The target is the ferric uptake regulation protein, Fur, from Desulfovibrionaceae, a member of a family of iron-responsive, DNA-binding gene regulators. The sequence shown may be one domain of it. The binder is a small protein of 63 residues.

Target sequence: MSTQTEIFKEYLSGNNLKLTHQRKLILDVFITLDRPVSPEELFQEVHSMDAGISLSTVYRTLKHLMQSGVARCMLHSDGVTRYEGLTGHYCRLVCEHCGKRVPLDNPYLHCLQHEVARQEGFHLYECVMELRGICKACMKQRDHGSVEASPSTETRPRERMGACGHAPKGYVRCGQCRHDELGE

Starting binder sequence: QEDIESVLKRVLPNYSPEIIEKALRYVENRDVKSPEEAIMIALDFLDDNGFLGEDEEFLKLLQ

The site is built mainly from target helices, which supply Gln22, Arg23, Pro39, Glu40, Leu55, Ser56, Tyr59, Arg60, Lys63, His64 and Met66. Strand residues Thr81 and Tyr83 and a loop around Asn16 and Leu17 complete it. It therefore mixes positive charge, aromatic rings and a few greasy patches. All structures and outcomes here are computed judgments of interface quality, with no laboratory measurement behind them. Each trial alters the best design so far, and the starting binder has no reliable modelled pose.

## Trial 1: positions 11, 36, 37 and 54

The mutations are isoleucine in place of Val11 in helix 1, methionine in place of Glu36 and leucine in place of Glu37 in helix 3, and alanine in place of Glu54 in a loop. As for this set, the binder is predicted to end up binding worse, so the starting design stays. Neither version is placed reliably against the target, so contacts cannot explain the result. Three acids disappear at once, and their loss may matter near a basic surface.

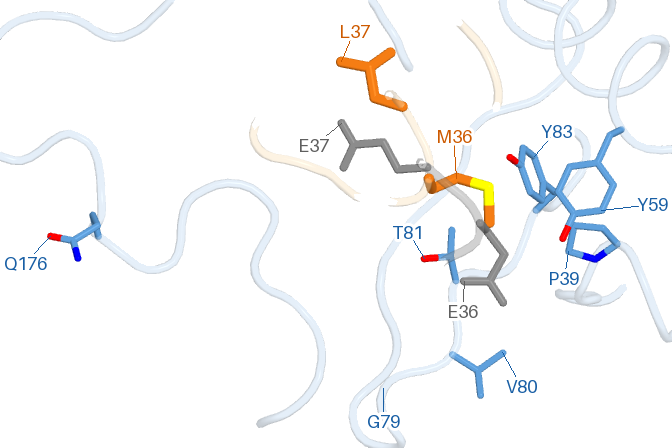
Close-up of methionine in place of Glu36 and leucine in place of Glu37, old side chains gray, new ones orange, and target residues including Pro39, Tyr59, Thr81 and Tyr83 blue. Throughout, dashed lines are the polar contacts of just the one model drawn; the description keeps to bonds found in a majority of the models.

## Trial 2: positions 37 and 54

Here isoleucine takes the place of Glu37 in helix 3, and arginine the place of Glu54 in the loop. The predicted interface is likely worse than that of the best design so far, which is kept. Again no dependable pose exists before or after. Both mutations remove negative charge, a possible but unproven cause.

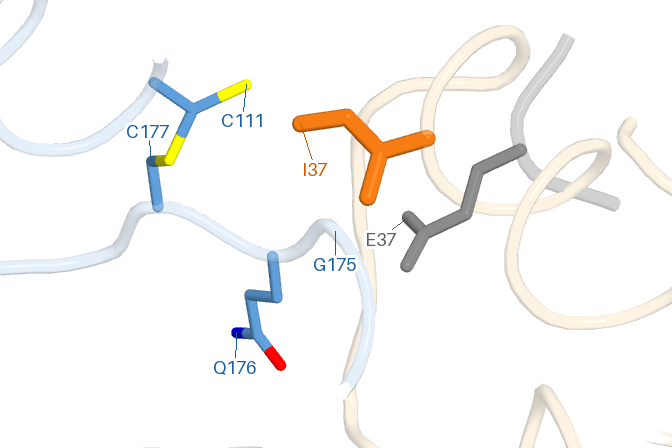
Close-up of isoleucine in place of Glu37, with the target's Cys111, Gly175, Gln176 and Cys177.

## Trial 3: positions 10, 43, 44 and 55

This trial combines tyrosine in place of Arg10 in helix 1, tyrosine in place of Leu43 and glutamate in place of Asp44 in helix 3, and tryptophan in place of Asp55 in a loop. Together they likely disfavor complex formation, by prediction, and are not carried forward. With no trustworthy contacts on either side, the four effects cannot be separated.

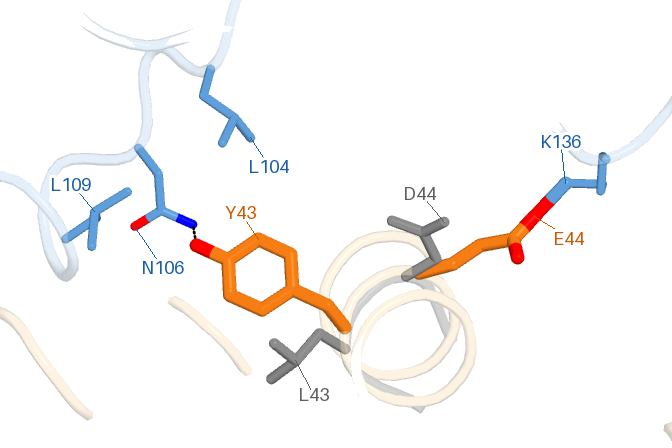
Close-up of tyrosine in place of Leu43 and glutamate in place of Asp44, the old binder laid onto the new pose, with the target's Leu104, Asn106, Leu109 and Lys136.

## Trial 4: positions 36 and 43

Two helix 3 residues change: asparagine in place of Glu36 and arginine in place of Leu43. Once both are made, the binder is expected to grip the target more loosely than the best design so far, which stays. The modelled poses are too uncertain to show why. The pair makes the helix more positive, which may suit a basic site poorly.

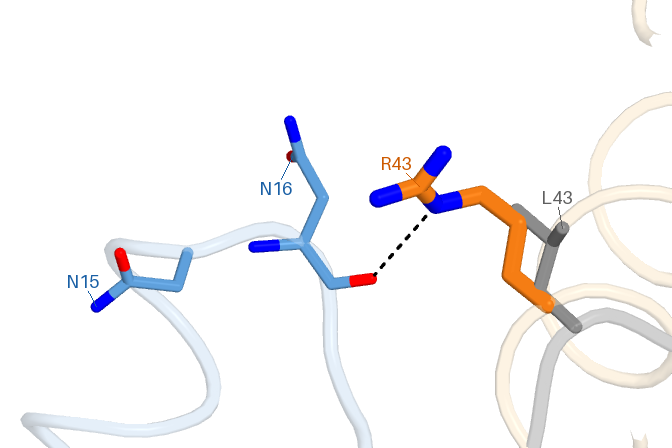
Close-up of arginine in place of Leu43, the old binder laid onto the new pose, with the target's Asn15 and Asn16.

## Trial 5: position 57

The single mutation is aspartate in place of Glu57 in helix 4. As for this change, the binder is predicted to end up binding better, and it becomes the best design so far. The contacts do not say why: Asp57 has no lasting contact with the target. The acid is simply shorter, with its charge kept.

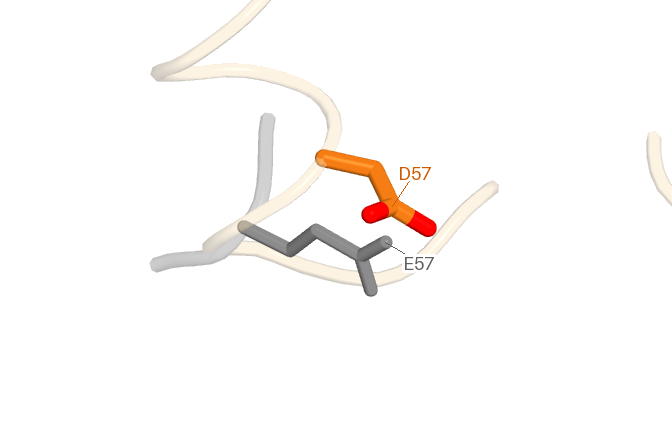
Close-up of aspartate in place of Glu57, the old binder laid onto the new pose, with no target residue close enough to be drawn.

## Trial 6: positions 36 and 58

Aspartate replaces Glu36 in helix 3, and glutamate replaces Phe58 in helix 4. The predicted interface is likely better than that of the best design so far, and both mutations are carried forward. Glu36 sits against the target's Pro39 and Val80 and hydrogen-bonds to the backbone of Thr81. Asp36 instead lies against Thr81 and Tyr83 and hydrogen-bonds to Tyr83. Phe58 has no stable contact, while Glu58 rests on Thr20. The binder also shifts, bringing Leu43 onto the target's Arg60. The shorter acid may fit better beside Tyr83, but the two mutations are not separated.

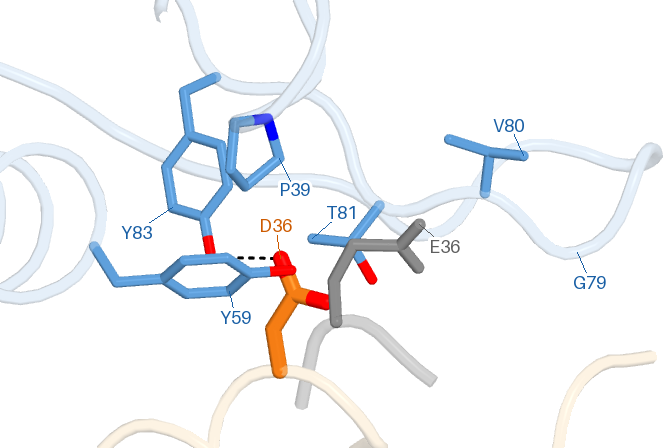
Close-up of aspartate in place of Glu36, with the target's Pro39, Tyr59, Thr81 and Tyr83 among the residues drawn.

## Trial 7: position 7

Tyrosine goes in place of Val7 in helix 1. This mutation likely disfavors complex formation, according to the prediction, and Val7 is kept. Val7 only grazes the target's Tyr59, whereas Tyr7 hydrogen-bonds to both Glu40 and Tyr59. Yet the pose moves, and Asp36 loses its contacts with Tyr83. The bulkier ring probably gains its own bonds at the expense of others.

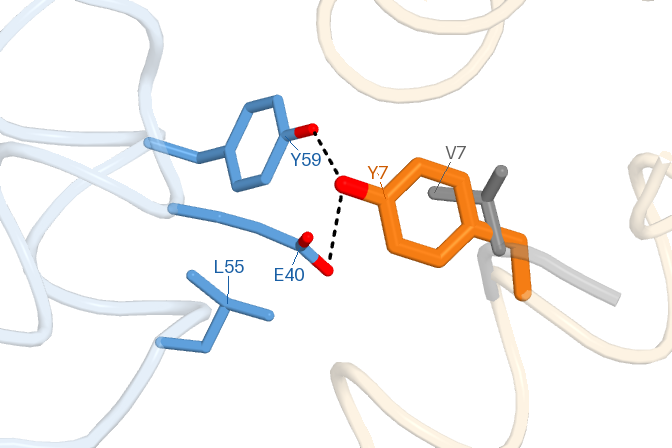
Close-up of tyrosine in place of Val7, with the target's Glu40, Leu55 and Tyr59.

## Trial 8: positions 43 and 61

Aspartate replaces Leu43 in helix 3, and tyrosine replaces Leu61 in helix 4. Once both are made, the binder is predicted to grip the target far more loosely than the best design so far, which remains. Leu43 nestles against the target's Ser56, Tyr59 and Arg60, while Leu61 has no steady contact. The variant no longer has a reliable pose. Putting a charge where a greasy side chain packs is a likely contributor, though Tyr61 may share the blame.

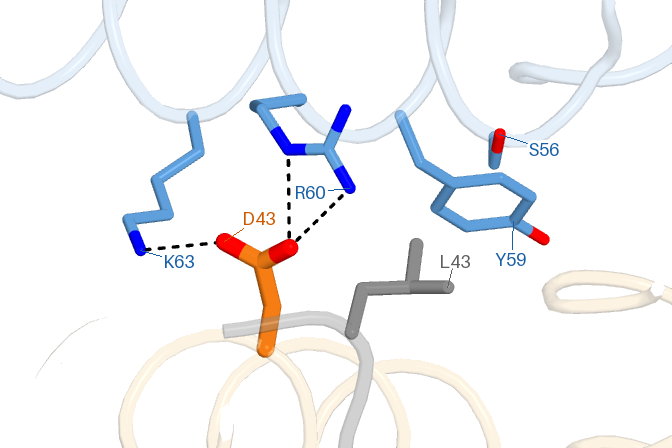
Close-up of aspartate in place of Leu43, with the target's Ser56, Tyr59, Arg60 and Lys63.

## Trial 9: positions 7, 12, 40 and 61

The mutations are isoleucine in place of Val7 in helix 1, lysine in place of Leu12 in a loop, alanine in place of Met40 in helix 3, and methionine in place of Leu61 in helix 4. As for the set, the binder is predicted to end up binding far worse, and none is kept. Met40 has the most to lose: it covers the target's Tyr59, Leu62, Lys63 and Tyr83. Alanine is too small to fill that space, a plausible but not isolated reason for the lost pose.

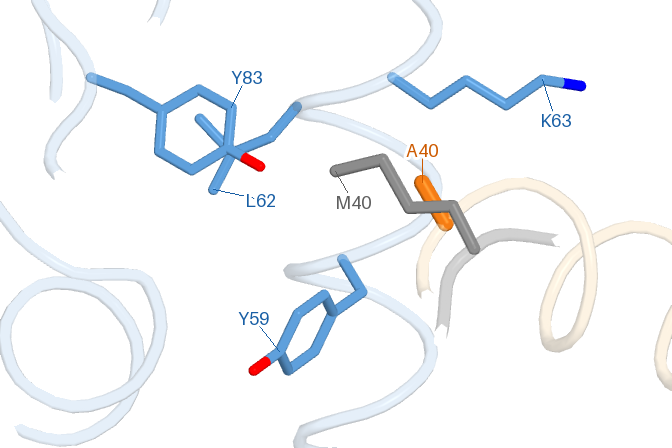
Close-up of alanine in place of Met40, with the target's Tyr59, Leu62, Lys63 and Tyr83.

## Trial 10: positions 39 and 40

Two neighbors in helix 3 change: valine in place of Ile39 and tyrosine in place of Met40. The predicted interface is likely about equal to that of the best design so far, which is retained. Val39 still lies on the target's Tyr59, as Ile39 does. Tyr40 keeps Tyr59 and Lys63, reaches Met66 and hydrogen-bonds to Tyr83, but Asp36 no longer rests on Tyr83 and Leu43 leaves Tyr59. Gains and losses seem to offset each other.

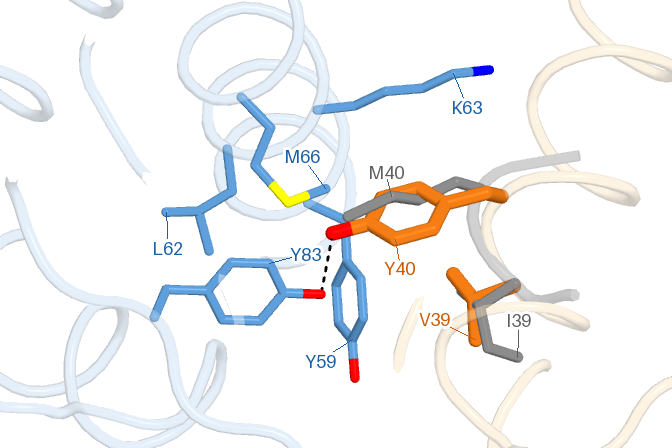
Close-up of valine in place of Ile39 and tyrosine in place of Met40, with the target's Tyr59, Leu62, Lys63, Met66 and Tyr83.

## Trial 11: positions 10 and 40

Tyrosine replaces both Arg10 in helix 1 and Met40 in helix 3. The pair likely disfavors complex formation strongly, by prediction, and is dropped. Tyr40 again meets Tyr59, Lys63, Met66 and Tyr83 on the target. Arg10, however, forms a salt bridge with the target's Glu40, and Tyr10 touches Leu55 instead. Losing that charge pair is a reasonable suspect, since Tyr40 holds level in the company of Val39.

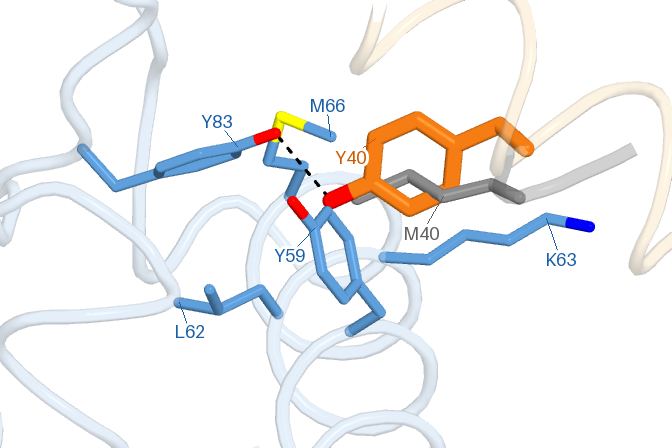
Close-up of tyrosine in place of Met40, with the target's Tyr59, Leu62, Lys63, Met66 and Tyr83.

## Trial 12: positions 43 and 57

Methionine replaces Leu43 in helix 3, and asparagine replaces Asp57 in helix 4. Once both are made, the binder is expected to grip the target far more loosely than the best design so far, which stays. Met43 keeps Tyr59 and Arg60 but loses Ser56, and Asn57 merely brushes Thr20. The pose shifts, costing Asp47 its salt bridge with the target's Arg60 and Asp36 its contacts with Tyr83. Those losses fit the prediction, but which mutation causes them is unclear.

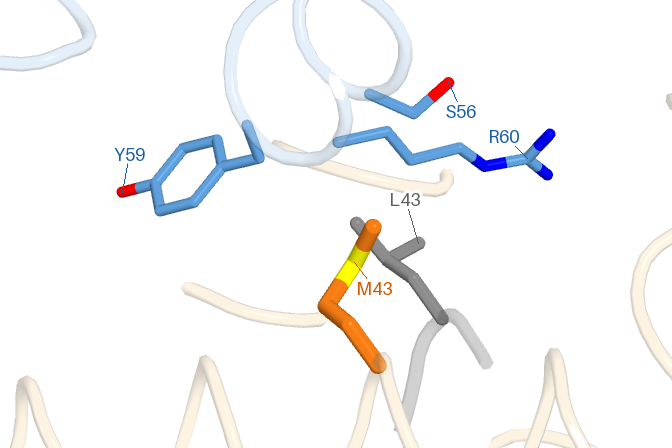
Close-up of methionine in place of Leu43, with the target's Ser56, Tyr59 and Arg60.

## Trial 13: position 39

Methionine alone takes the place of Ile39 in helix 3. As for this mutation, the binder is predicted to end up binding far worse, and Ile39 is kept. Ile39 lies against the target's Tyr59, and with Met39 the modelled pose is no longer reliable. The longer side chain may not fit there, whereas the smaller valine of trial 10 keeps the contact.

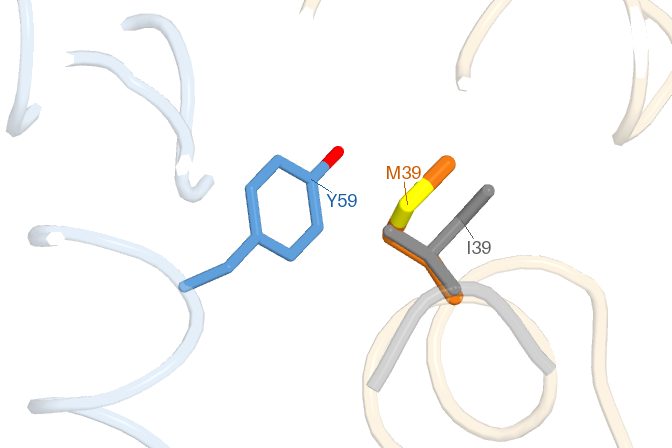
Close-up of methionine in place of Ile39, with the target's Tyr59.

## Trial 14: positions 10 and 40

Tyrosine replaces Arg10 in helix 1, and isoleucine replaces Met40 in helix 3. The predicted interface is likely far worse than that of the best design so far, which is unchanged. The starting contacts are Arg10's salt bridge with the target's Glu40 and Met40's broad packing around Tyr59 and Tyr83. No dependable pose survives to show what replaces them. Lost charge at position 10 may again contribute.

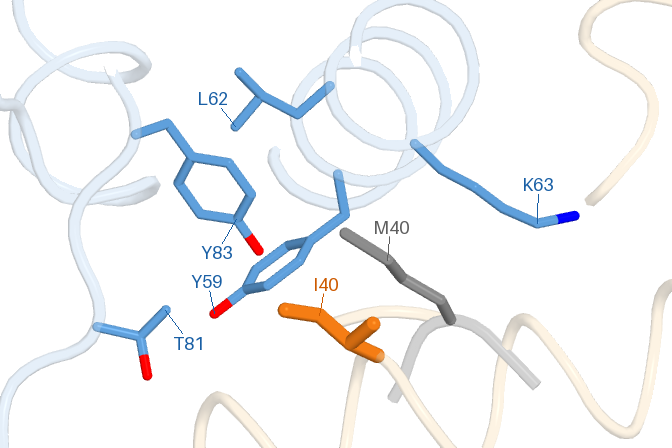
Close-up of isoleucine in place of Met40, with the target's Tyr59, Leu62, Lys63, Thr81 and Tyr83.

## Trial 15: positions 28, 39, 40 and 56

The mutations are alanine in place of Glu28 in helix 2, valine in place of Ile39 and phenylalanine in place of Met40 in helix 3, and serine in place of Glu56 in a loop. Together they likely favor complex formation, by prediction, and all four are carried forward. Val39 stays on the target's Tyr59. Phe40 gives up Leu62 but gains Met66, keeping Tyr59, Lys63 and Tyr83. Position 28 touches nothing, and Ser56 only skims Arg60. As the pose shifts, Asp44 pairs with Arg60 and Asp57 with Arg23. An aromatic ring suits this partly aromatic pocket, though the credit belongs to the group.

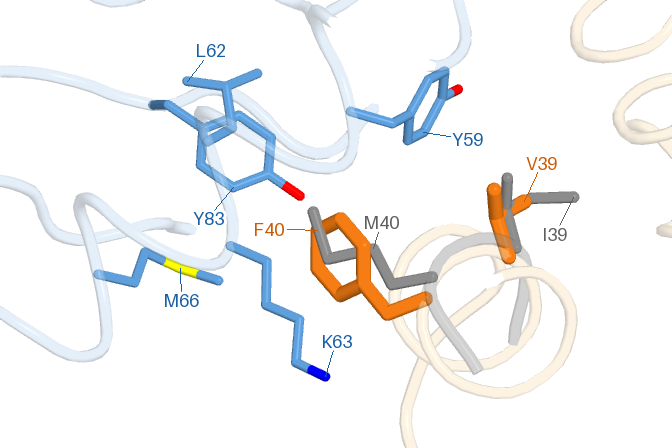
Close-up of valine in place of Ile39 and phenylalanine in place of Met40, with the target's Tyr59, Leu62, Lys63, Met66 and Tyr83.

## Trial 16: positions 3 and 10

Glutamate replaces Asp3 in a loop, and tyrosine replaces Arg10 in helix 1. Once both are made, the binder is predicted to grip the target far more loosely than the best design so far, which is kept. Position 3 has no steady contact either way. Tyr10 hydrogen-bonds to the target's Glu40 and touches Leu55, but Arg10's salt bridge is gone, and Asp36 no longer rests on Tyr83. A neutral ring probably answers Glu40's negative charge less well.

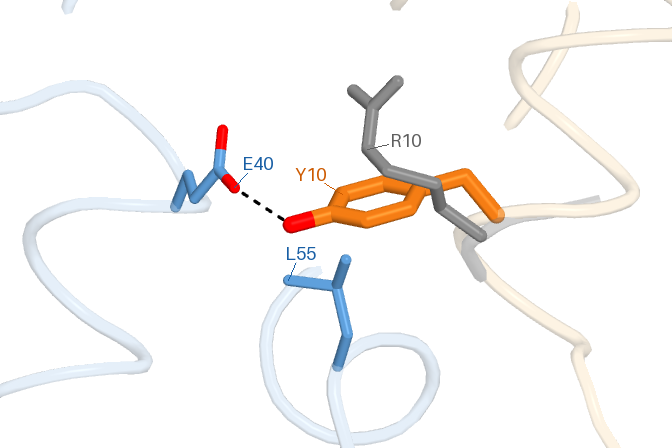
Close-up of tyrosine in place of Arg10, with the target's Glu40 and Leu55.

## Trial 17: positions 35 and 47

Leucine replaces both Pro35 and Asp47 in helix 3. As for this pair, the binder is predicted to end up binding about as well as before, and the best design so far stays. Position 35 makes no steady contact. Asp47's salt bridge with the target's Arg60 shrinks to a glancing touch from Leu47, and Asp57 loses a hydrogen bond to His64. Asp44 and Asp57 also pair with Arg60, which may cushion the loss.

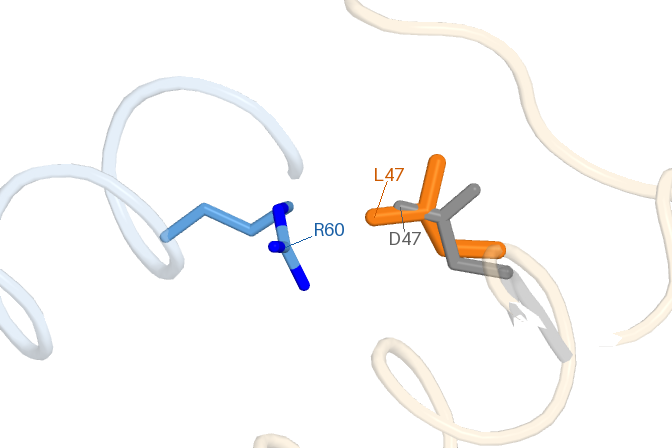
Close-up of leucine in place of Asp47, with the target's Arg60.

## Trial 18: positions 11, 36, 57 and 61

Leucine replaces Val11 in helix 1, phenylalanine replaces Asp36 in helix 3, and glutamate replaces Asp57 and aspartate Leu61 in helix 4. The predicted interface is likely far worse than that of the best design so far, which stands. All four positions are in use: Val11 against Leu55, Ser56 and Tyr59; Asp36 bonded to Tyr83; Asp57 paired with Arg23 and Arg60; Leu61 on Asn16 and Leu17. The variant has no reliable pose. Phe36 cannot keep the acid's polar bond, and Asp61 puts charge in a greasy spot, but the blame cannot be divided.

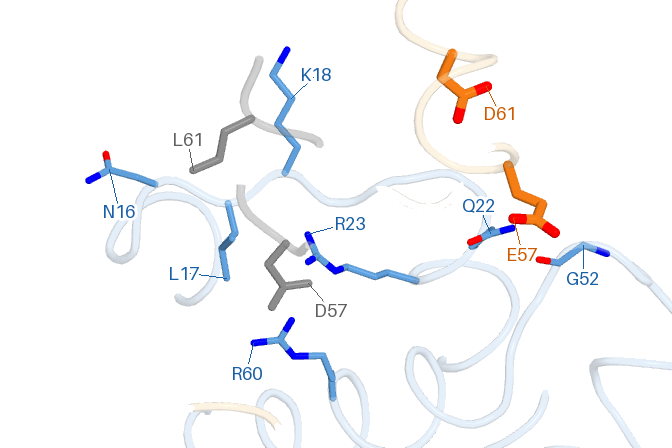
Close-up of glutamate in place of Asp57 and aspartate in place of Leu61, the variant laid onto the earlier design's pose, with the target's Leu17, Arg23 and Arg60 among the residues drawn.

## The best design and what the target wants

The overall best is the design from trial 15, predicted to be far better than the starting binder.

Final binder sequence: QEDIESVLKRVLPNYSPEIIEKALRYVANRDVKSPDEAVFIALDFLDDNGFLGEDSDELKLLQ

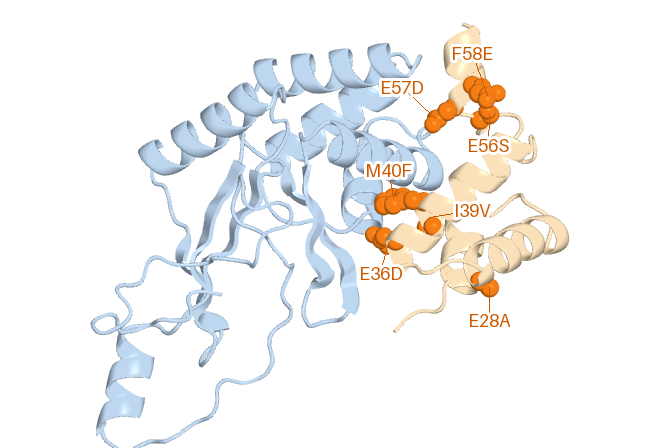
The whole final complex, target pale blue and binder pale orange, with the side chains that differ from the start as orange spheres.

The predictions favor a helix 3 that combines a greasy face with acids. Position 40 wants a large side chain, best as phenylalanine, over the target's Tyr59, Lys63, Met66 and Tyr83; alanine and isoleucine fare badly there, though never alone. Position 39 wants valine or isoleucine against Tyr59, and methionine, tested by itself, is to be avoided. Leucine is the safest choice at 43, where every replacement comes out worse, always in company. Position 36 favors aspartate, which reaches Tyr83.

Around the target's Arg23, Arg60 and Lys63, acids at 44, 47 and 57 are well placed, although losing the one at 47 is tolerated in trial 17. Aspartate at 57 is favored over glutamate by a trial of its own, even though its contacts appear only later.

In helix 1, arginine at 10 answers the target's Glu40, and tyrosine there accompanies a worse prediction every time. Small valines suit positions 7 and 11, with tyrosine at 7 disfavored on its own. Leucine at 61 covers Asn16 and Leu17, and no replacement tried there helps, though none is isolated. Above all, the predictions advise against a new contact that pulls the others out of place.